User: The target is a cytochrome P460 family protein from Nitrospinota.

Target sequence: MKLKKCLKTALALAALSLSATSVMAESAKVPFPTEHRSWEHVRSTVIHDKANPLFGFLSTYANDSALEANKKGGEYPEGSYFVGIFHDVVDQGGIMTQGDRLKYVVMYKNKAFKETGGWGFQAFDPTGKQALIKDPKTGCYQCHTQVESSGYVFSKFSK

Starting binder: NEEADLEFFAFEAMFLAYAKGLSPEEAYELFAERKGEGDPKYGEILARNRDRFLEILRRALEEAQ

Co-folded model of the target and the binder:
Amino acid sequence: MKLKKCLKTALALAALSLSATSVMAESAKVPFPTEHRSWEHVRSTVIHDKANPLFGFLSTYANDSALEANKKGGEYPEGSYFVGIFHDVVDQGGIMTQGDRLKYVVMYKNKAFKETGGWGFQAFDPTGKQALIKDPKTGCYQCHTQVESSGYVFSKFSK
Amino acid sequence: NEEADLEFFAFEAMFLAYAKGLSPEEAYELFAERKGEGDPKYGEILARNRDRFLEILRRALEEAQ
């Protein structure tokens, strides 16, 4: 689908773009939200297709300001935070359970990230200690422009 | 374009390697198996390009350090 093609292109380009722009990006780091498990759950999604780059269990959490804006459909205020936790999928006779944690994906609203719509984008290893995206503009943001009218956020709160 | 596909695949496999503490070769074997289960054409691409994939994956892992 369109999202799959966009992710493939953006991720490949991000692996190659190292150079002088990394100085500016490093000064505006995306923090890892260590207390995310105390935040409200937004939505769970299972991407069951092993060919899909987003394969896995995705559990999304949001801090208070992000959740409020998400529910209302307005603009996200400064300090809005989403974390997505990807786990492997264990399927035992149609009962699908979370396996190993695969990665975190994070969106953090801050005015320092003007080149990416006011959002800092990052992916972290399963411990949350290693930031793994070198060029979030091409690696993350380009796909998220598809939902610019929804504040660049794909996930909608699910009661 | 297989070279672009391999670059994208190697980047995906980098996350798998970190998540499970895998060597590049172990990550290739798990990733290629999964992708081939999802789409046999991806499995074929990865099987005929194993050495090139590993070259790209090793480079990506070194750059992430």
């Amino acid at each position: 689908m369109k999202l799959k093609k966009c992710l493939k292109t953006a991720l490949a380009l991000a692996a190659l773009s190292l150079s002088a722009t990394s100085v500016m990006a490093e000064s505006a780091k995306v923090p890892f939200p260590t207390e995310h498990r105390s935040w409200e759950h937004v939505r769970s999604t299972v991407i069951h297709d092993k060919a899909n780059p987003l394969f896995g269990f995705l559990s999304t959490y949001a801090n208070d300001s992000a959740l409020e804006a998400n529910k209302k459909g307005g603009e996200y205020p400064e300090g809005s935070y989403f974390v997505g936790i990807f786990h492997d999928v264990v399927d035992q006779g149609g009962i699908m359970t979370q396996g190993d944690r695969l990665k975190y994906v994070v969106m953090y609203k801050n005015k320092a990230f003007k080149e990416t719509g006011g959002w800092g984008f990052q992916a972290f290893d399963p411990t949350g200690k290693q930031a793994l995206i070198k060029d979030p503009k091409t690696g993350c943001y380009q796909c998220h422009t598809q939902v610019e009218s929804s504040g660049y956020v794909f996930s909608k709160f699910s009661k | 374009n297989e070279e672009a596909d391999l670059e994208f695949f190697a980047f995906e496999a980098m996350f798998l390697a970190y998540a499970k503490g895998l060597s590049p070769e172990e990550a290739y074997e798990l990733f290629a198996e999964r992708k081939g289960e999802g789409d046999p054409k991806y499995g074929e691409i990865l099987a005929r390009n194993r050495d090139r994939f590993l070259e790209i994956l090793r480079r990506a892992l070194e750059e992430a350090q």

Advisor: Every structure and effect here is a computed prediction, unconfirmed by experiment.

User: Which direction does binding move with F8A and A60Y in the binder?

Advisor: Upward, in the prediction. Phe8, on helix 1, rests against the target's Lys8, Leu11 and Pro53, while the small Ala8 keeps no lasting contact. Position 60, on helix 3, has none before or after. The binder's Tyr18 gains contact with the target's Gln130, so shedding the ring may let helix 1 settle differently, though neither replacement is tested alone. This variant becomes the reference.

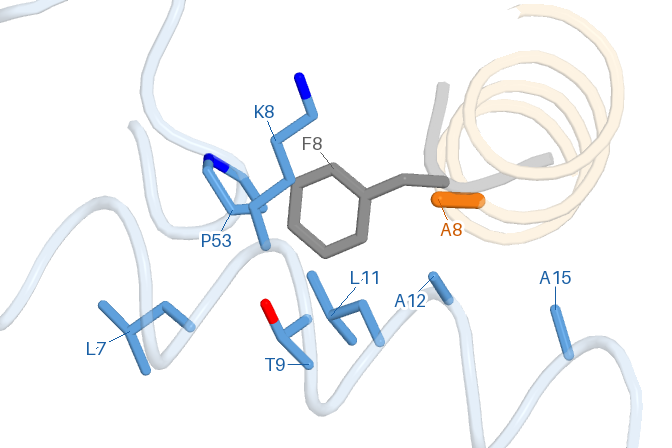
F8A near the target's Lys8, Leu11 and Pro53, with the old side chain gray, the new one orange and target residues blue. Only one of the repeated predictions is pictured each time, with dashes for its possible hydrogen bonds; the text follows the consensus of the predictions, so the two can differ.

User: Can you tell me whether R34A with K35M improves or worsens binding?

Advisor: It is predicted to worsen it greatly, leaving no reliable placement of the binder. On helix 2, Arg34 forms a salt bridge with the target's Asp88, while Lys35 touches the target's Ala51 and hydrogen-bonds to its backbone. Alanine and methionine side chains can supply neither polar interaction, which may explain the drop.

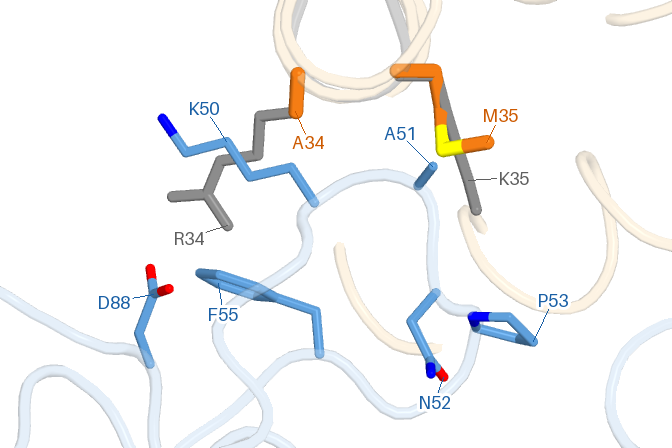
R34A and K35M overlaid on the reference pose, near the target's Ala51 and Asp88.

User: Could E12Y with K20Q weaken the interaction?

Advisor: Yes, it likely weakens it sharply, and no dependable pose emerges. In the reference, Glu12 lies against the target's Pro53, and Lys20 pairs with the target's Asp88 and Asp100. Neutral glutamine cannot form those salt bridges, and tyrosine may crowd the proline.

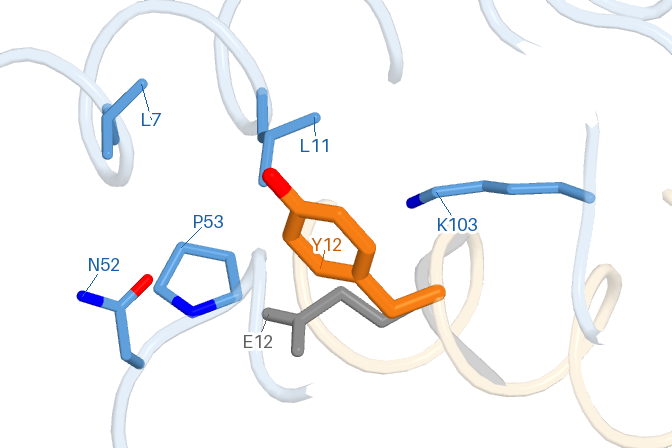
E12Y overlaid on the reference pose, near the target's Asn52 and Pro53.

User: Tighter or looser binding after E7L and F11L?

Advisor: Looser, as modelled. Position 7 makes no stable contact either way. Phe11 sits against the target's Ile133, which the shorter Leu11 only grazes. The binder's Phe15 picks up contact with that isoleucine, apparently without making up the difference.

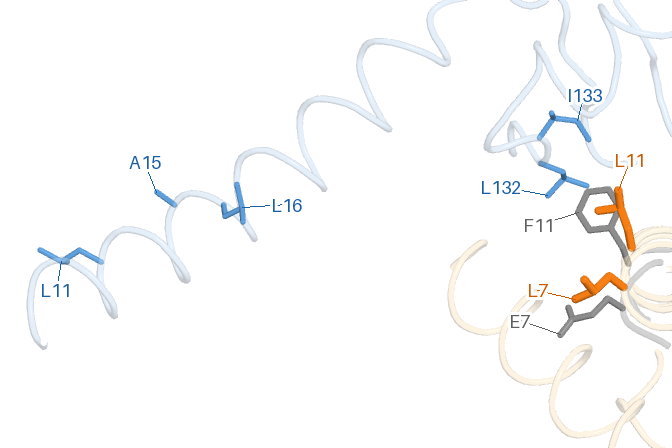
E7L and F11L near the target's Leu132 and Ile133.

User: Which direction does binding move with D5R, G21K and L30K?

Advisor: The prediction moves upward. None of these positions holds a lasting target contact, before or after. Elsewhere, Phe15 reaches the target's Ile133, and Arg34 now lies along the target's Lys50 and Phe55. The added positive charge or a subtle change in the fold could be responsible. All three replacements enter the reference.

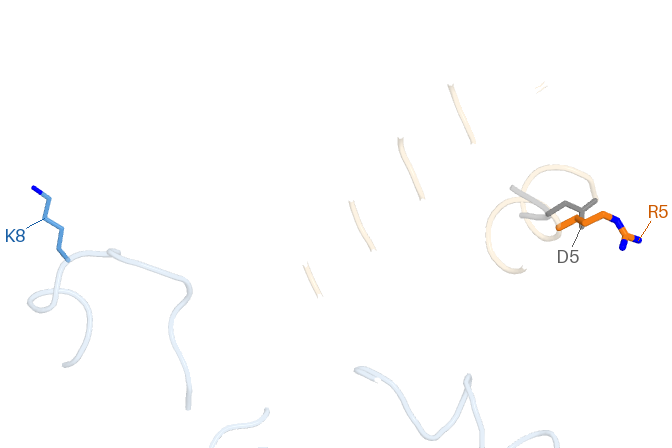
D5R near the target's Lys8.

User: Can you tell me whether K30R, K41E and F53A improve or worsen binding?

Advisor: They are expected to worsen it badly, and the binding pose becomes uncertain. None of the original residues steadily touches the target, so contacts don't explain this. Removing the Phe53 ring from helix 3 might destabilize the binder's fold.

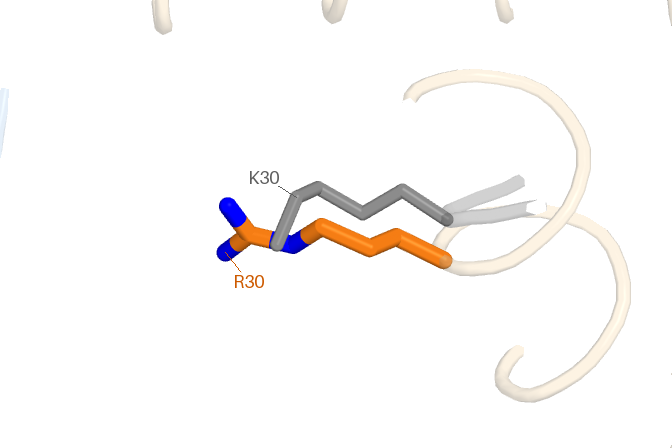
K30R, with no target residue close enough to be drawn.

User: Could R34E with G38F weaken the interaction?

Advisor: Yes, a large loss is predicted, with no trustworthy pose. Glutamate puts a negative charge where Arg34 pairs with the target's Asp88, inviting repulsion. Gly38 just brushes the target's Lys50 and Ala51, and a phenyl ring may not fit there.

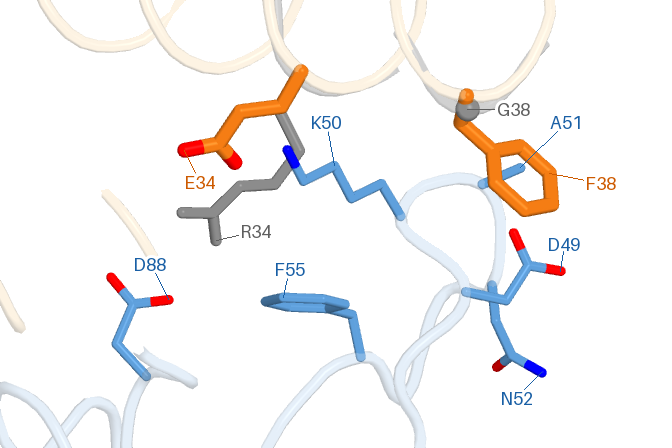
R34E and G38F overlaid on the reference pose, near the target's Lys50, Ala51 and Asp88.

User: Tighter or looser after E12D, R34Y and Y42F?

Advisor: Much looser in the prediction, which cannot place the binder reliably. Aspartate shortens the side chain facing the target's Pro53, and tyrosine removes the charge facing its Asp88. Phenylalanine strips the hydroxyl from Tyr42, a helix 3 residue touching the target's Ala51. Any of these could contribute.

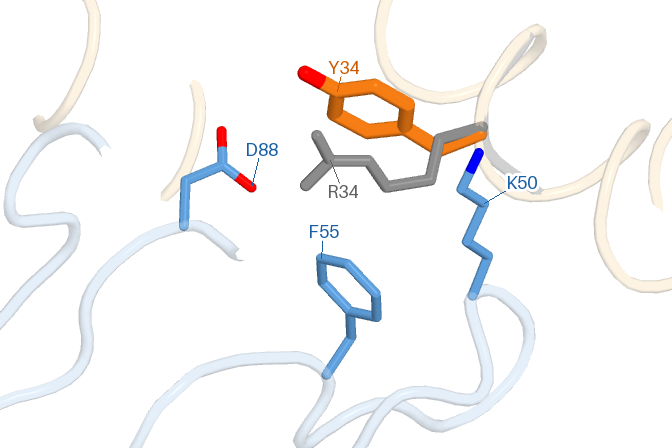
R34Y overlaid on the reference pose, near the target's Lys50, Phe55 and Asp88.

User: Which direction does binding move with E37Y and Y42I?

Advisor: Steeply downward, as computed. Glu37, on helix 2, forms a salt bridge with the target's Lys50, which neutral Tyr37 only skims. Ile42 still touches the target's Ala51, but the binder's Lys35 loses both its contact and its backbone hydrogen bond there. The binder's Met14 also leaves the target's Leu132. A weaker hold on the Lys50 loop is a plausible cause.

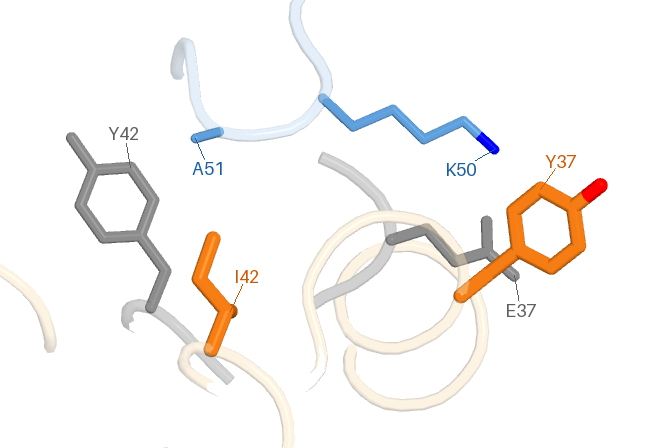
E37Y and Y42I near the target's Lys50 and Ala51.

User: Can you tell me whether F11Y, R34G and K35E improve or worsen binding?

Advisor: They should worsen it severely, and no convincing pose is predicted. Tyrosine brings a polar hydroxyl toward the target's hydrophobic Ile133. Glycine removes the side chain that pairs with the target's Asp88 and can loosen a helix. Glutamate cannot donate Lys35's hydrogen bond to the target backbone.

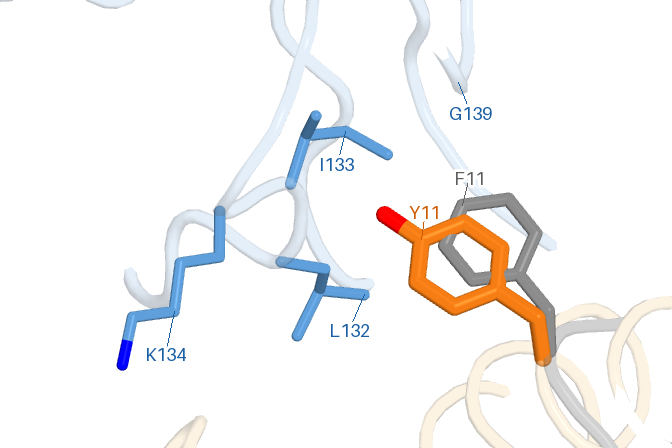
F11Y overlaid on the reference pose, near the target's Leu132, Ile133 and Lys134.

User: Could E12M with F15I weaken the interaction?

Advisor: Yes, it likely weakens it greatly, leaving the pose unresolved. Phe15 nestles among the target's Lys103, Ala123, Leu132 and Ile133, a largely nonpolar patch that the smaller, branched isoleucine may fill poorly. Methionine also removes the charge beside the target's Pro53, so the blame cannot be assigned.

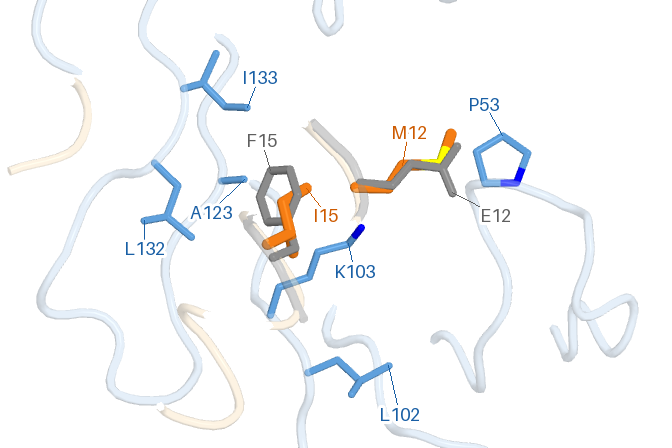
E12M and F15I overlaid on the reference pose, near the target's Pro53, Lys103, Ala123 and Leu132.

User: Tighter or looser with R34A and K35M, this time on the current reference?

Advisor: Far looser is again the prediction, without a credible pose. Besides the polar links to the target's Asp88 and Ala51, the pair now gives up Arg34's contact with the target's Lys50 and Phe55, which alanine is probably too short to reach.

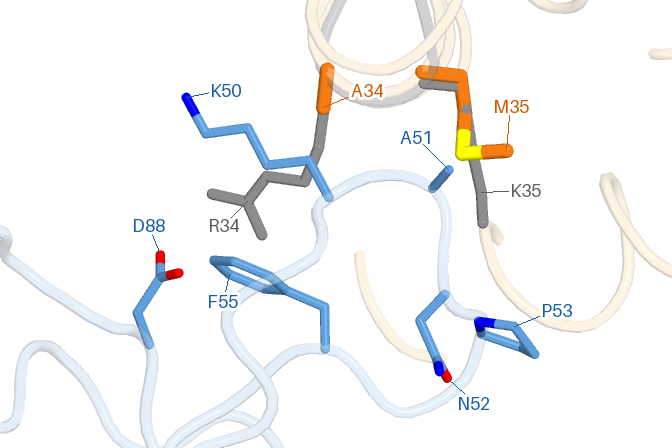
R34A and K35M overlaid on the reference pose, near the target's Lys50, Ala51, Phe55 and Asp88.

User: Which direction does binding move with F11M and F31N?

Advisor: Upward, by prediction. Met11 keeps the contact with the target's Ile133, perhaps because its long, flexible chain reaches where leucine struggles. Position 31 makes no steady contact either way. Ala8 and Phe9 now meet the target's Pro53, and Tyr18 hydrogen-bonds to the target's Gln130. These gains may outweigh Met14 leaving the target's Leu132 and Lys35 losing its hydrogen bond to the target's Ala51. Both replacements join the reference, with the credit unresolved.

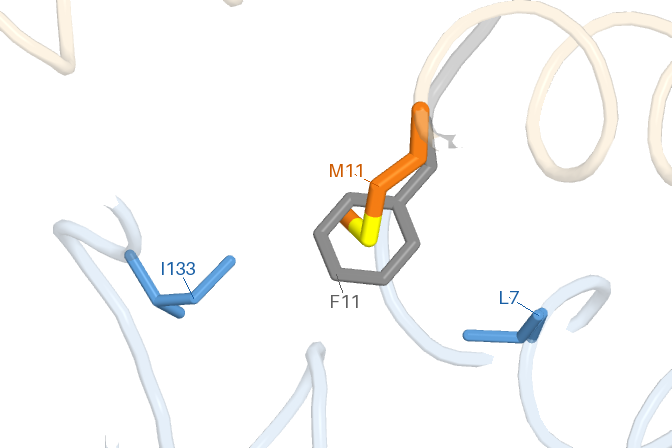
F11M near the target's Leu7 and Ile133, with the old binder overlaid on the new pose.

User: Can you tell me whether A8D with Y42F improves or worsens binding?

Advisor: It is predicted to worsen it markedly, with no reliable placement. Ala8 now rests on the target's Pro53, a nonpolar ring that offers aspartate nothing to pair with. Tyr42 also loses its hydroxyl near the target's Ala51, and either change could matter.

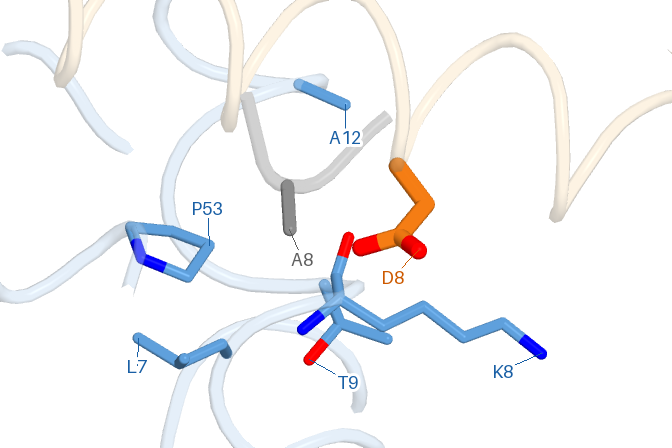
A8D near the target's Lys8 and Pro53.

User: Could F9M with R34Y weaken the interaction?

Advisor: Yes, substantially, and the modelled pose shifts. Met9 loses Phe9's contact with the target's Pro53. Tyr34 still touches the target's Lys50, but not its Phe55 or Asp88. Also gone are the links from Ala8 to the target's Pro53 and from Lys20 to its Asp100, along with Tyr18's hydrogen bond. Met14 and Lys35 recover their earlier contacts, which apparently cannot offset the lost salt bridges and packing.

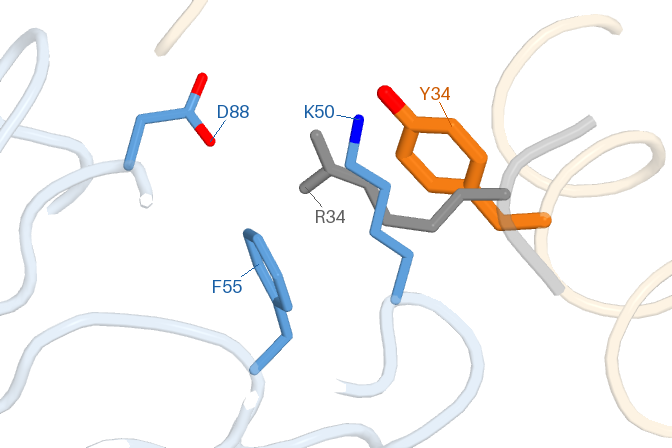
R34Y near the target's Lys50, Phe55 and Asp88.

User: Tighter or looser after E12D and Y60D?

Advisor: Much looser, as predicted. Asp12 still touches the target's Pro53, and position 60 has no stable contact either way. Yet Phe9 leaves that proline, Tyr18 loses its hydrogen bond to the target's Gln130, and Lys35 loses one to the backbone of the target's Lys50. Met14 regains the target's Leu132. Aspartate is a poor helix former, so the damage may be indirect.

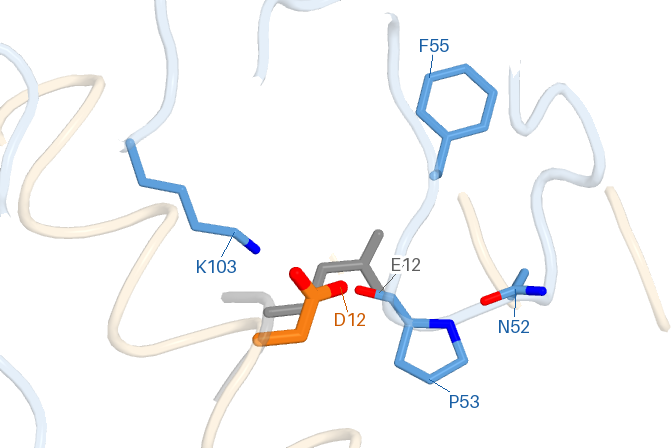
E12D near the target's Asn52, Pro53 and Lys103.

User: Which direction does binding move with N1H and R59I?

Advisor: Far downward in the prediction, and the pose is uncertain. Neither Asn1, at the binder's tip, nor Arg59, on helix 3, steadily touches the target, so the contacts offer no explanation.

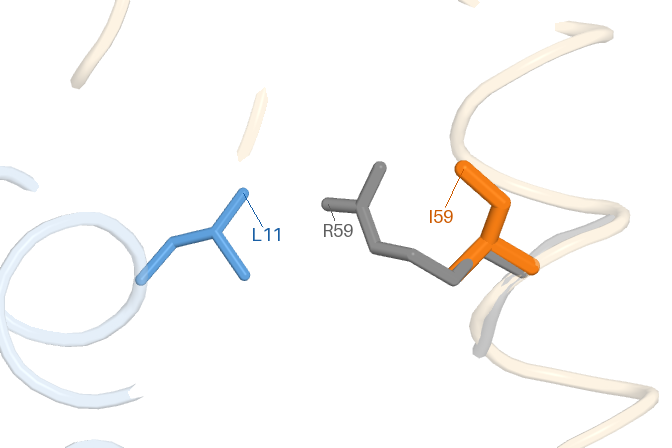
R59I overlaid on the reference pose, near the target's Leu11.

User: Can you tell me whether A4D with E12M improves or worsens binding?

Advisor: It is expected to worsen it greatly, with no dependable pose. Ala4 has no lasting target contact, while Glu12 lies against the target's Pro53. Glutamate's length and charge may both matter, although aspartate at position 4 could also disturb helix 1.

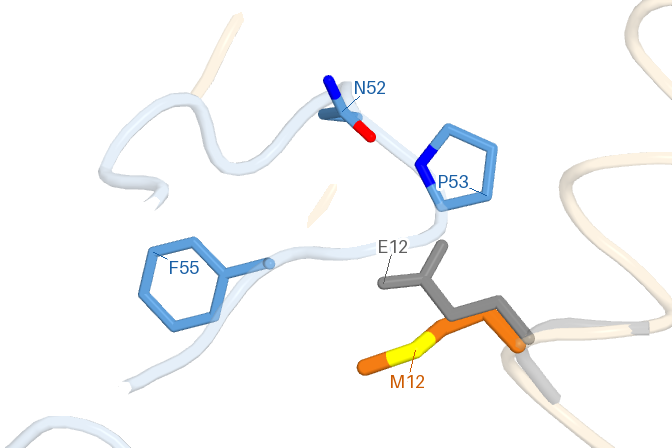
E12M near the target's Asn52, Pro53 and Phe55.

User: Which design comes out best, and what does this target want?

Advisor: The best carries D5R, F8A, F11M, G21K, L30K, F31N and A60Y. It is predicted to bind far better than the start, with a confidently modelled interface.

Final binder: NEEARLEAFAMEAMFLAYAKKLSPEEAYEKNAERKGEGDPKYGEILARNRDRFLEILRRYLEEAQ

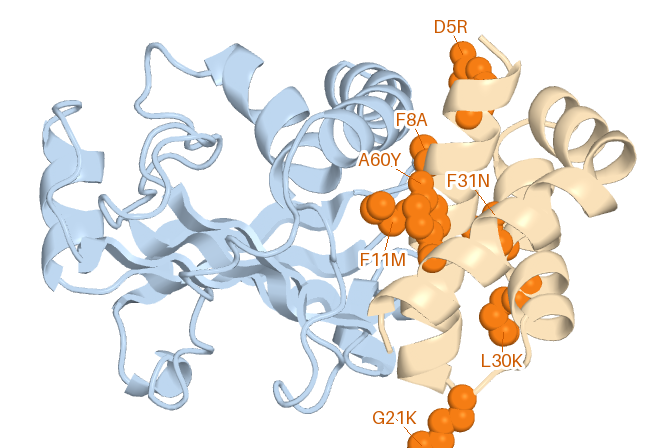
The final complex, with the target pale blue, the binder pale orange and side chains that differ from the start as orange spheres.

The predictions favor a nonpolar face on helix 1: aromatic Phe15 in the patch around the target's Ala123 and Leu132, flexible Met11 on its Ile133, and Ala19 against its Leu102. Small Ala8, Phe9 and Glu12 gather around the target's Pro53, while Tyr18 offers a ring to its Leu132 and a hydrogen bond to its Gln130. At the end of helix 3, Glu63 and Ala64 meet the target's Lys134 and Leu132.

They also favor matched charges: positive Lys20 and Arg34 at the target's Asp88, with Lys20 also reaching its Asp100, and negative Glu37 at its Lys50. Lys35 donates hydrogen bonds to the backbone of that lysine's loop, and Tyr42 rests on the target's Ala51.

The predictions argue against replacing Arg34, Glu12 or Tyr42, neutralizing the other charged contacts, shrinking Phe15, or placing leucine at position 11 or aspartate at position 8. Every variant combines replacements, so these preferences are inferences, and even positions without target contacts are not necessarily safe to change.